User: The target is an IRF tryptophan pentad repeat domain-containing protein.

Target sequence: MSGSSGNGKLRQWLIEQVDTGKYPGLVWEDRERTVFHIPWKHAGKQDYNRDEDAALFKAWALFKGKYREGIDKPDPPTWKTRLRCALNKSSDFEELVGRSQLDVSEPFKVYRVIPDGTKREICIYIYIYIYIYIYIYKLR

Starting antibody Fv, numbered sequentially along each chain (H: heavy, L: light, target residues unprefixed): VH: QVQLVQSGAEVKKPGASVKVSCKASGYTFTRYPIHWVRQAPGQGLEWMGRISPYRGNAKYAPRLQDRVTMTRDTSTSTVYMELSSLRSEDTAVYYCARFWTPKDLYWGQGTTVTVSS VL: DVVMTQSPLSLPVTLGQPASISCKSSQSLVDRSGYSSLNWFQQRPGQSPRRLIYEASKLDSGVPDRFSGSGSGTDFTLKISRVEAEDVGVYYCMQYKGGLYTFGQGTRLEIK

This is the structural model for those sequences.
């Protein structure tokens, strides 16, 4: 089966979370559902609310089996780090750094969902370019 | 409803400094960065930098970094852009703007700064 | 330092004719999904700039569909299918990849 690279569960799971509207600030920017905002408040902020501001990160930890409600000690910084790392390793999401707003009162990151077909085309294109470049450079 | 209202025109001599204000209303001041863009007569637009009013931190265009300072006063919902060591080439209209989403782009009315001896 | 270069800098056009403006970036603006961090602005005489196009090809709200944007990576084009009198002004491209923004020099569109 053709699948996404990186974390195979993150693409479908995160898109579903944005679609539900369950998490305040986790929203699609566009009607085509290609760009979304993800709240990114630091735990040290004065108005931080763990139950609200860490909820998405907790949900990811639960989904991945890395946190068991009522058994494991709550650890919101670890939950946030896990989702950050999953996003950073994913080939299905790319942060639009110029549009992320981390220095505002309601901070958020902006991500684009990379279409599966586009990902495959880009990978093939890059491979072909690298191969042609090596061929020309090495063989003259 | 969103408004950015700038201070009035200024005439300055070379070597002086100018400080332009931009008062925001109609939205939560700390939620959005404010950008500064200038336009010399007959010339194009030049991005100068932006300030995040929440913490008061700024990023500046590299060409202006040594001469520009952006600050804010959250009690008055006002940002300031100060340009030092003025030259005749700094004669321009200076705009503040809120660049956030494709639909939410607001410009101040502009402030003419004239640098002449 | 990303440099944005527009051509032509002056564009006289007859009413009803198409117009085309080029913008080139010194660095790639494309993300992995193929969208580019590029806006097009229009500045009519005596007015503040107005955004026409975002992400290189997406028409901003309230902008007539005779405007279109195309291109990816480093080469971008703004097209007006049929120039109207109200299209007179200066057109700018602007890159916004990362935290530092850059405008092109502008293209002055005039009616012959």
């Amino acid at each position: 089966m053709s699948g996404s690279s990186g974390n195979g569960k993150l693409r479908q799971w995160l898109i579903e979370q944005v679609d539900t509207g369950k998490y305040p600030g986790l929203v699609w920017e566009d009607r085509e559902r290609t760009v979304f905002h993800i709240p990114w408040k630091h735990a040290g902020k004065q108005d931080y609310n763990r139950d609200e501001d860490a909820a998405l990160f907790k949900a990811w930890a639960l989904f991945k089996g890395k946190y068991r409600e009522g058994i494991d000690k709550p650890d919101p910084p670890t939950w946030k780090t896990r989702l950050r790392c999953a996003l950073n390793k994913s080939s299905d999401f790319e942060e639009l750094v110029g549009r992320s707003q981390l220095d505002v009162s309601e901070p958020f990151k902006v991500y684009r969902v990379i279409p599966d077909g586009t990902k495959r085309e880009i990978c093939i294109y890059i491979y072909i370019y690298i191969y042609i470049y090596i061929y020309i450079y090495k063989l003259r | 409803q969103v408004q950015l209202v700038q201070s009035g025109a200024e005439v300055k001599k070379p070597g002086a400094s100018v400080k332009v204000s931009c008062k925001a209303s109609g939205y939560t001041f700390t939620r959005y960065p404010i950008h500064w863009v200038r336009q010399a007569p007959g010339q194009g637009l030049e991005w100068m930098g932006r300030i995040s009013p929440y913490r008061g931190n700024a990023k500046y265009a590299p060409r202006l970094q040594d001469r520009v300072t952006m600050t804010r006063d959250t009690s008055t919902s006002t940002v300031y852009m100060e340009l030092s060591s003025l030259r005749s080439e700094d004669t321009a209209v200076y705009y503040c703007a809120r660049f956030w989403t494709p639909k939410d782009l607001y410009w101040g009315q502009g402030t003419t700064v004239t640098v002449s001896s | 330092d990303v440099v944005m270069t527009q051509s032509p800098l002056s564009l006289p056009v007859t009413l009803g004719q198409p117009a085309s403006i080029s913008c080139k970036s010194s660095q790639s603006l494309v993300d992995r999904s193929g969208y580019s961090s590029l806006n097009w602005f229009q500045q009519r005489p005596g007015q503040s700039p107005r955004r026409l196009i975002y992400e290189a090809s997406k028409l901003d709200s309230g902008v007539p569909d005779r405007f279109s944007g195309s291109g990816s990576g480093t080469d971008f084009t703004l097209k007006i299918s049929r120039v109207e009198a109200e299209d007179v002004g200066v057109y700018y491209c602007m890159q916004y990849k990362g935290g530092l923004y850059t405008f092109g020099q502008g293209t002055r569109l005039e009616i012959k």

Model: Every structure and binding effect here is inferred by computation, not observed in an experiment.

User: H:Thr30, in CDR-H1, hydrogen-bonds to the target's Ser105 through both backbone and side chain. Is H:threonine 30 to tyrosine a gain-of-affinity substitution?

Model: No, it reduces predicted affinity. The variant has no reliable pose, but a bulky ring may be hard to fit so close to this target loop. The starting design remains the template, the best so far, on which each step builds.

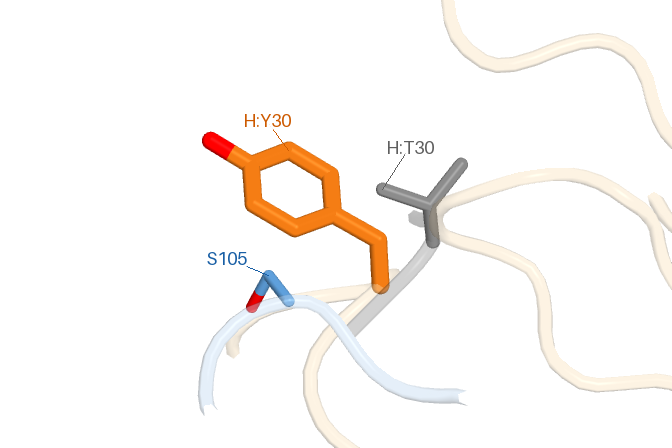
H:threonine 30 to tyrosine, with the old side chain in gray, the new one in orange and the target's Ser105 in blue. Throughout, dashed lines are the polar contacts of just the one model drawn; a bond that most other predictions lack is treated as absent in the text.

User: In CDR-L1, L:Arg32 lies against Glu94 on a target strand, forming a salt bridge and a backbone hydrogen bond. Is L:arginine 32 to serine harmful or helpful to the complex?

Model: Harmful, the predictions say. The new contacts are uncertain, but serine probably lacks the reach and charge to engage this strand as arginine does.

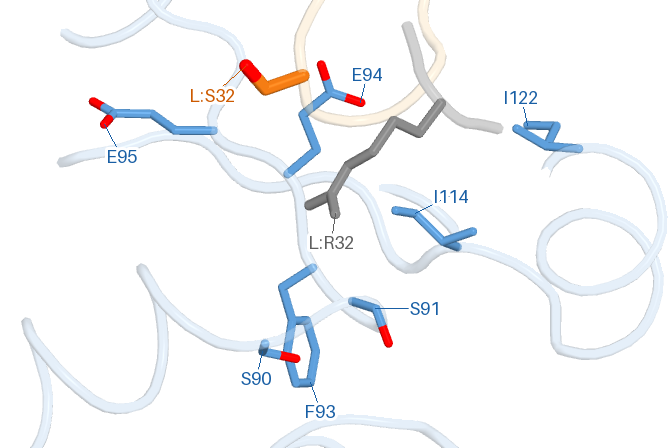
L:arginine 32 to serine, overlaid on the template's pose near the target's Phe93 and Glu94.

User: L:Tyr35, also in CDR-L1, rests against the target's Arg112. Does L:tyrosine 35 to leucine give a worse binder than the template?

Model: Yes, predicted binding is worse, and no dependable structure emerges. A flat aromatic ring may suit arginine's planar end better than a branched side chain does.

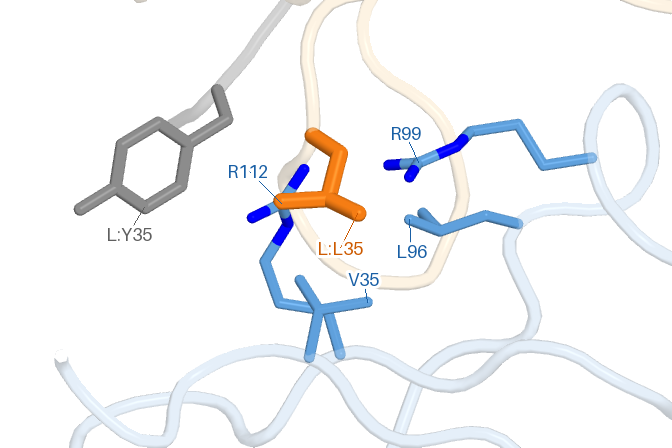
L:tyrosine 35 to leucine, overlaid on the template's pose near the target's Leu96, Arg99 and Arg112.

User: L:Glu55 in CDR-L2 forms salt bridges with the target's Arg99 and Arg112. Is L:glutamate 55 to glutamine harmful or helpful?

Model: Harmful, apparently, to modelled binding. The pose is unsettled, but glutamine is nearly the same size, which points to the lost negative charge.

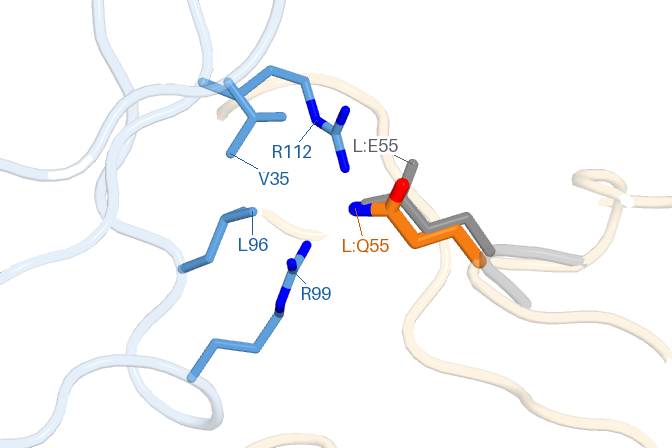
L:glutamate 55 to glutamine, overlaid on the template's pose beside the target's Arg99 and Arg112.

User: L:Gly98 in CDR-L3 only grazes the target's Gly98. Is L:glycine 98 to aspartate predicted to improve on the template?

Model: No, they are roughly equal, so the template stays. Aspartate makes the same marginal contact, seemingly with no partner for its charge. Elsewhere, H:Ser52 gains a hydrogen bond to Asp103 without evident benefit.

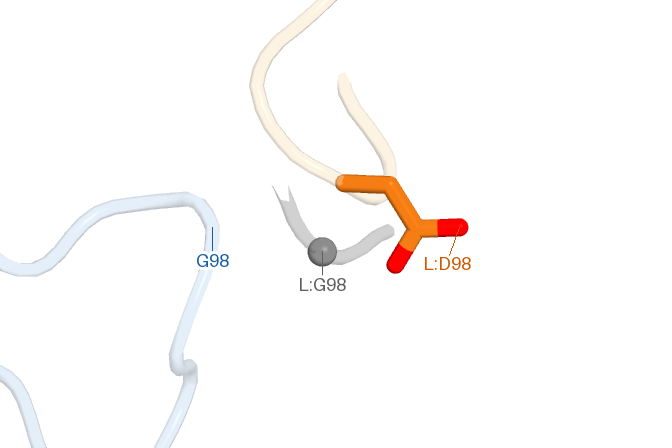
L:glycine 98 to aspartate, beside the target's Gly98.

User: Its neighbour L:Gly99 makes no consistent contact with the target. Is L:glycine 99 to arginine a gain-of-affinity substitution?

Model: Yes, predicted affinity improves, and this variant becomes the template. The arginine just brushes the target's Val97, too little contact to explain the gain.

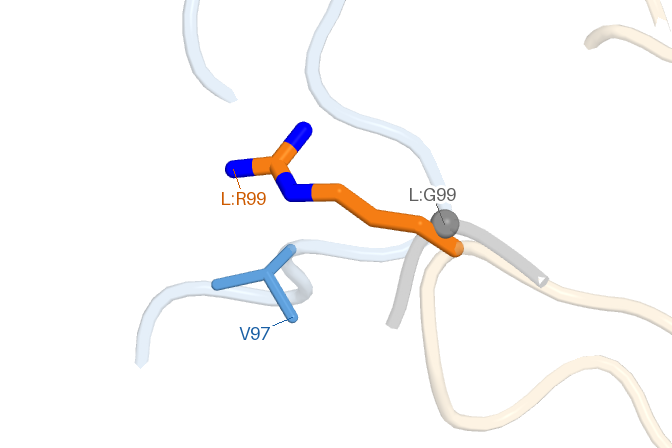
L:glycine 99 to arginine, beside the target's Val97.

User: L:Glu55 still pairs with the target's Arg99 and Arg112. Is L:glutamate 55 to arginine harmful or helpful to the complex?

Model: Very harmful in the predictions, with no trustworthy pose. A positive charge facing those arginines probably turns attraction into repulsion, which fits the smaller loss with neutral glutamine.

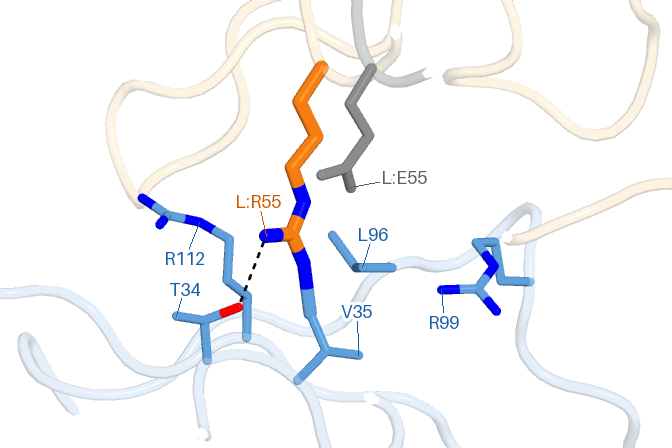
L:glutamate 55 to arginine, near the target's Arg99 and Arg112.

User: Back in CDR-L3, L:Arg99 lightly touches Val97. Is the L:arginine 99 to lysine variant worse at binding than the template?

Model: No, they are predicted to be comparable, and arginine stays. Lysine hydrogen-bonds to the backbone of the target's Ser100. Either long, positive side chain seems to serve here.

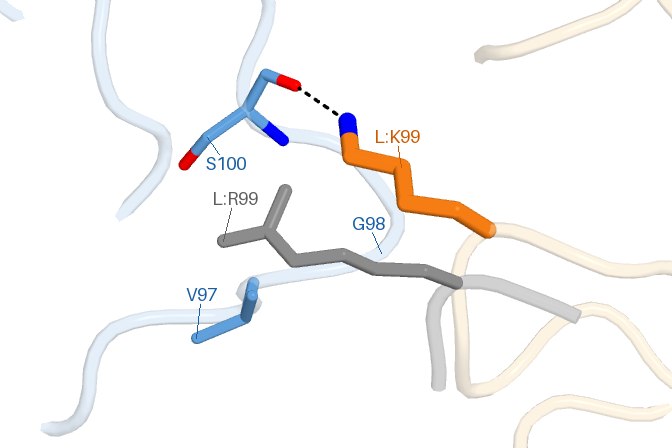
L:arginine 99 to lysine, with the target's Val97, Gly98 and Ser100.

User: In this template, L:Arg32 hydrogen-bonds to the backbone of Phe93 as well as engaging Glu94. Is L:arginine 32 to asparagine harmful or helpful?

Model: Harmful, it appears from the modelling, which leaves the contacts unresolved. Like serine, asparagine is polar but short and neutral, suggesting that polarity alone cannot replace arginine.

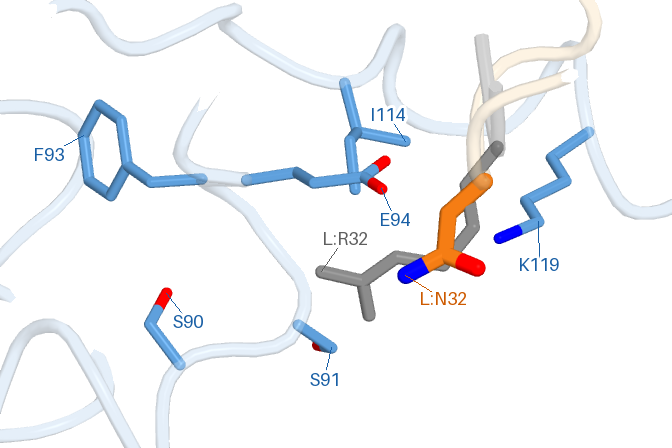
L:arginine 32 to asparagine, near the target's Phe93, Glu94 and Ile114.

User: H:Arg55 in CDR-H2 leans on Asp103, in a target loop. Is H:arginine 55 to serine predicted to be an improvement on the template?

Model: Yes, an improvement, and it is carried forward. The new serine hydrogen-bonds to Asp103 and H:Ser52 bonds to that residue's backbone, while H:Tyr54 and H:Asn57 stop packing against it. This aspartate seems better served by small, well-placed hydroxyls than by a nearby positive charge.

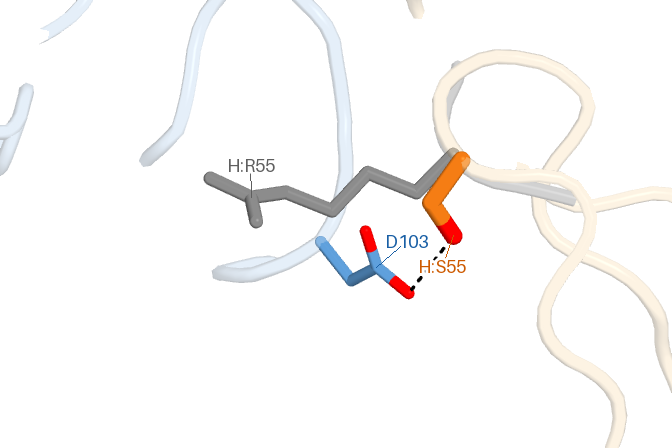
H:arginine 55 to serine, beside the target's Asp103.

User: H:Ser52 now sits against Asp103 and bonds to its backbone. Is H:serine 52 to asparagine a gain-of-affinity substitution?

Model: No, it sharply reduces predicted affinity. The variant cannot be placed with confidence, but the space is plausibly too tight for an amide to reproduce serine's hydrogen bond.

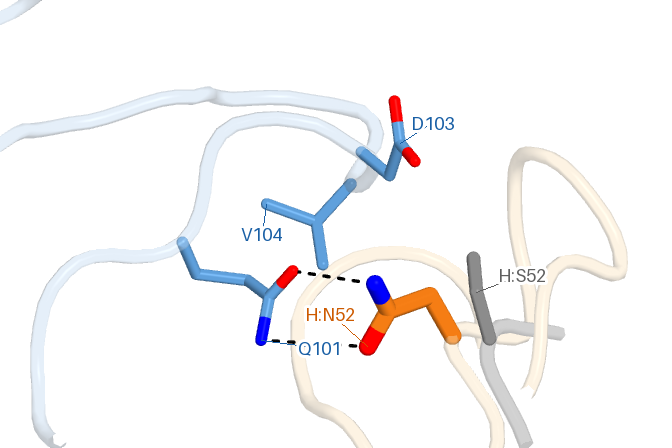
H:serine 52 to asparagine, near the target's Gln101, Asp103 and Val104.

User: H:Arg31 in CDR-H1 lies alongside the target's Glu106. Is H:arginine 31 to lysine harmful or helpful to the complex?

Model: Neither; the computed effect is roughly neutral, so arginine remains. Lysine keeps the contact and adds a salt bridge to Glu106. Such pairs often gain little, because both charges must shed water, and that may apply here.

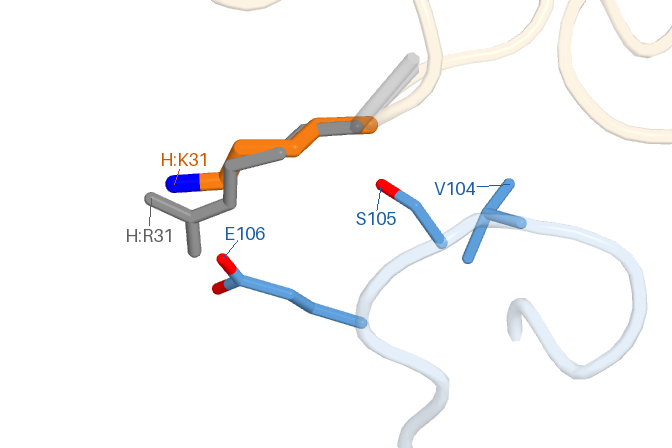
H:arginine 31 to lysine, with the target's Val104, Ser105 and Glu106.

User: L:Arg32 retains its salt bridge to Glu94 and its hydrogen bonds to Phe93 and Glu94. Does L:arginine 32 to proline make binding worse than the template's?

Model: Yes, far worse by prediction, with no credible pose. Proline removes the long, charged side chain, lacks a backbone NH and constrains the loop. Those backbone effects may be why it costs more than serine or asparagine.

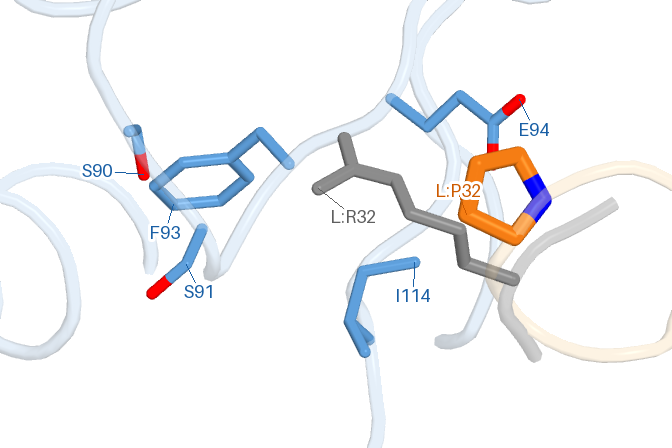
L:arginine 32 to proline, overlaid on the template's pose near the target's Phe93 and Glu94.

User: Next door, L:Asp31 forms a salt bridge with Arg112 but sits near the like-charged Glu94. Is L:aspartate 31 to proline harmful or helpful?

Model: Neither, apparently; predicted binding is similar and the template stands. Proline gives up the salt bridge and packs against Glu94, which L:Ser33 now also touches and hydrogen-bonds. L:Arg32 releases Glu94 and bonds to the backbone of Ser90. The new contacts and relief from repulsion may offset the losses.

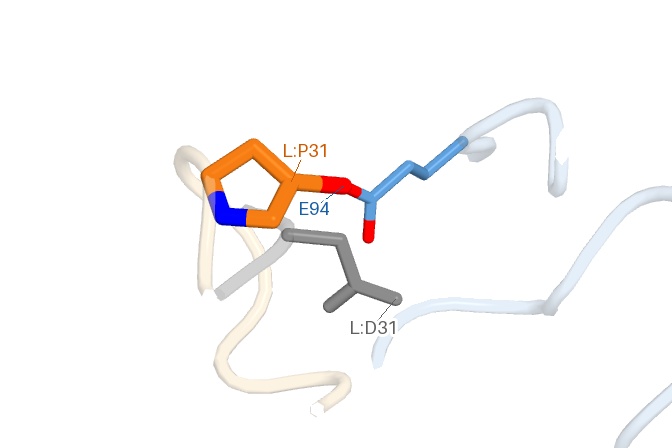
L:aspartate 31 to proline beside the target's Glu94, with the template overlaid on the new pose.

User: L:Tyr101 in CDR-L3 hydrogen-bonds to the backbone of the target's Gly98. Is L:tyrosine 101 to phenylalanine predicted to improve on the template?

Model: No, it is roughly equal, and tyrosine stays. Without the hydroxyl, the ring only skims Gly98, and H:Trp100 loses contact with the target's Arg99. The hydrogen bond therefore seems dispensable.

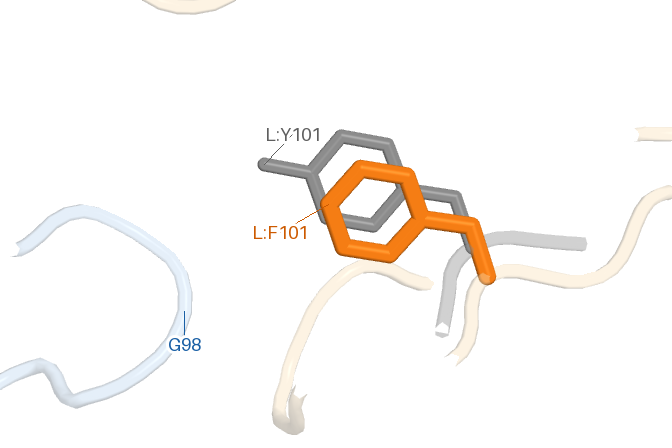
L:tyrosine 101 to phenylalanine, beside the target's Gly98.

User: L:Ser33 in CDR-L1 nestles against the target's Arg112 and Pro115. Is L:serine 33 to alanine a gain-of-affinity substitution?

Model: Yes, predicted affinity improves greatly, making this the new template. Alanine keeps the Arg112 contact and meets Ile114 in place of Pro115, while H:Pro33 loses touch with Val104. A methyl group probably suits this partly nonpolar patch better than a hydroxyl with no bonding partner on the target.

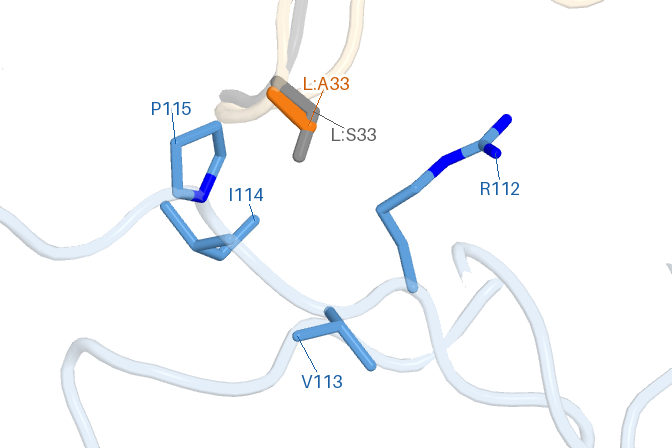
L:serine 33 to alanine, with the target's Arg112, Ile114 and Pro115.

User: H:Thr30 still holds Ser105 through backbone and side-chain hydrogen bonds. Is H:threonine 30 to glutamate harmful or helpful to the complex?

Model: Neither; it is modelled as roughly neutral, so threonine is kept. The backbone bonds survive and the side-chain bond goes. That suggests tyrosine's earlier penalty comes from its bulk rather than from losing threonine's hydroxyl.

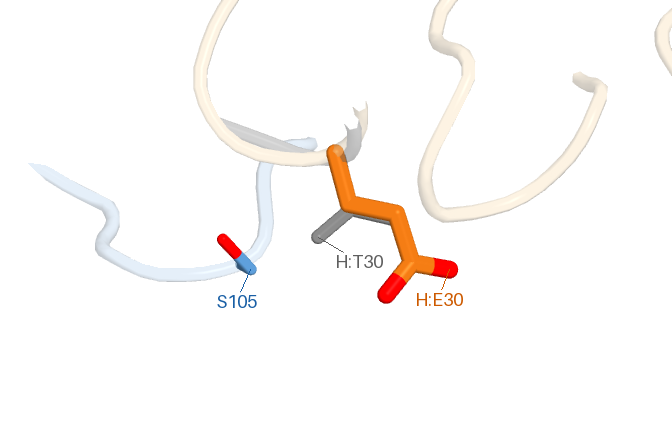
H:threonine 30 to glutamate, beside the target's Ser105.

User: Which design ranks highest overall?

Model: The one combining L:glycine 99 to arginine, H:arginine 55 to serine and L:serine 33 to alanine. It is predicted to bind far better than the start, and its interface is modelled with confidence.

Its sequence: VH: QVQLVQSGAEVKKPGASVKVSCKASGYTFTRYPIHWVRQAPGQGLEWMGRISPYSGNAKYAPRLQDRVTMTRDTSTSTVYMELSSLRSEDTAVYYCARFWTPKDLYWGQGTTVTVSS VL: DVVMTQSPLSLPVTLGQPASISCKSSQSLVDRAGYSSLNWFQQRPGQSPRRLIYEASKLDSGVPDRFSGSGSGTDFTLKISRVEAEDVGVYYCMQYKGRLYTFGQGTRLEIK

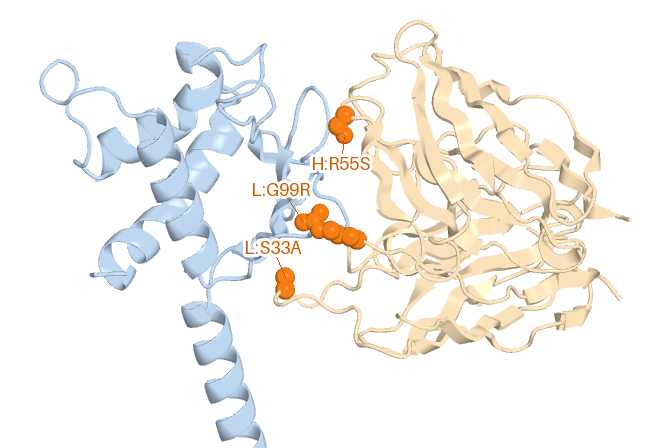
The whole final complex, with the target in pale blue, the binder in pale orange and side chains that differ from the start as orange spheres.

User: What does this target want from a binder?

Model: Along the target's strands, the predictions favor a long, positive L:Arg32 by Phe93 and Glu94, although its salt bridge can be traded for other contacts. Around Arg112, they favor a small, nonpolar L:Ala33 that also reaches Ile114, an aromatic L:Tyr35 and a negative L:Glu55.

Along the target's loop, they favor small hydroxyl side chains, H:Ser52 and H:Ser55, at Asp103, and backbone hydrogen bonds from H:Thr30 to Ser105. Arginine outranks glycine at L:99, near Val97, and lysine does about as well. There is also latitude at H:31, L:31, L:98 and L:101, where the substitutions tried change little.

The predictions argue against neutralizing or, especially, reversing the charge of L:Glu55, and against short polar residues or, especially, proline at L:32. They also disfavor leucine at L:35, tyrosine at H:30 and, strongly, enlarging H:Ser52 to asparagine.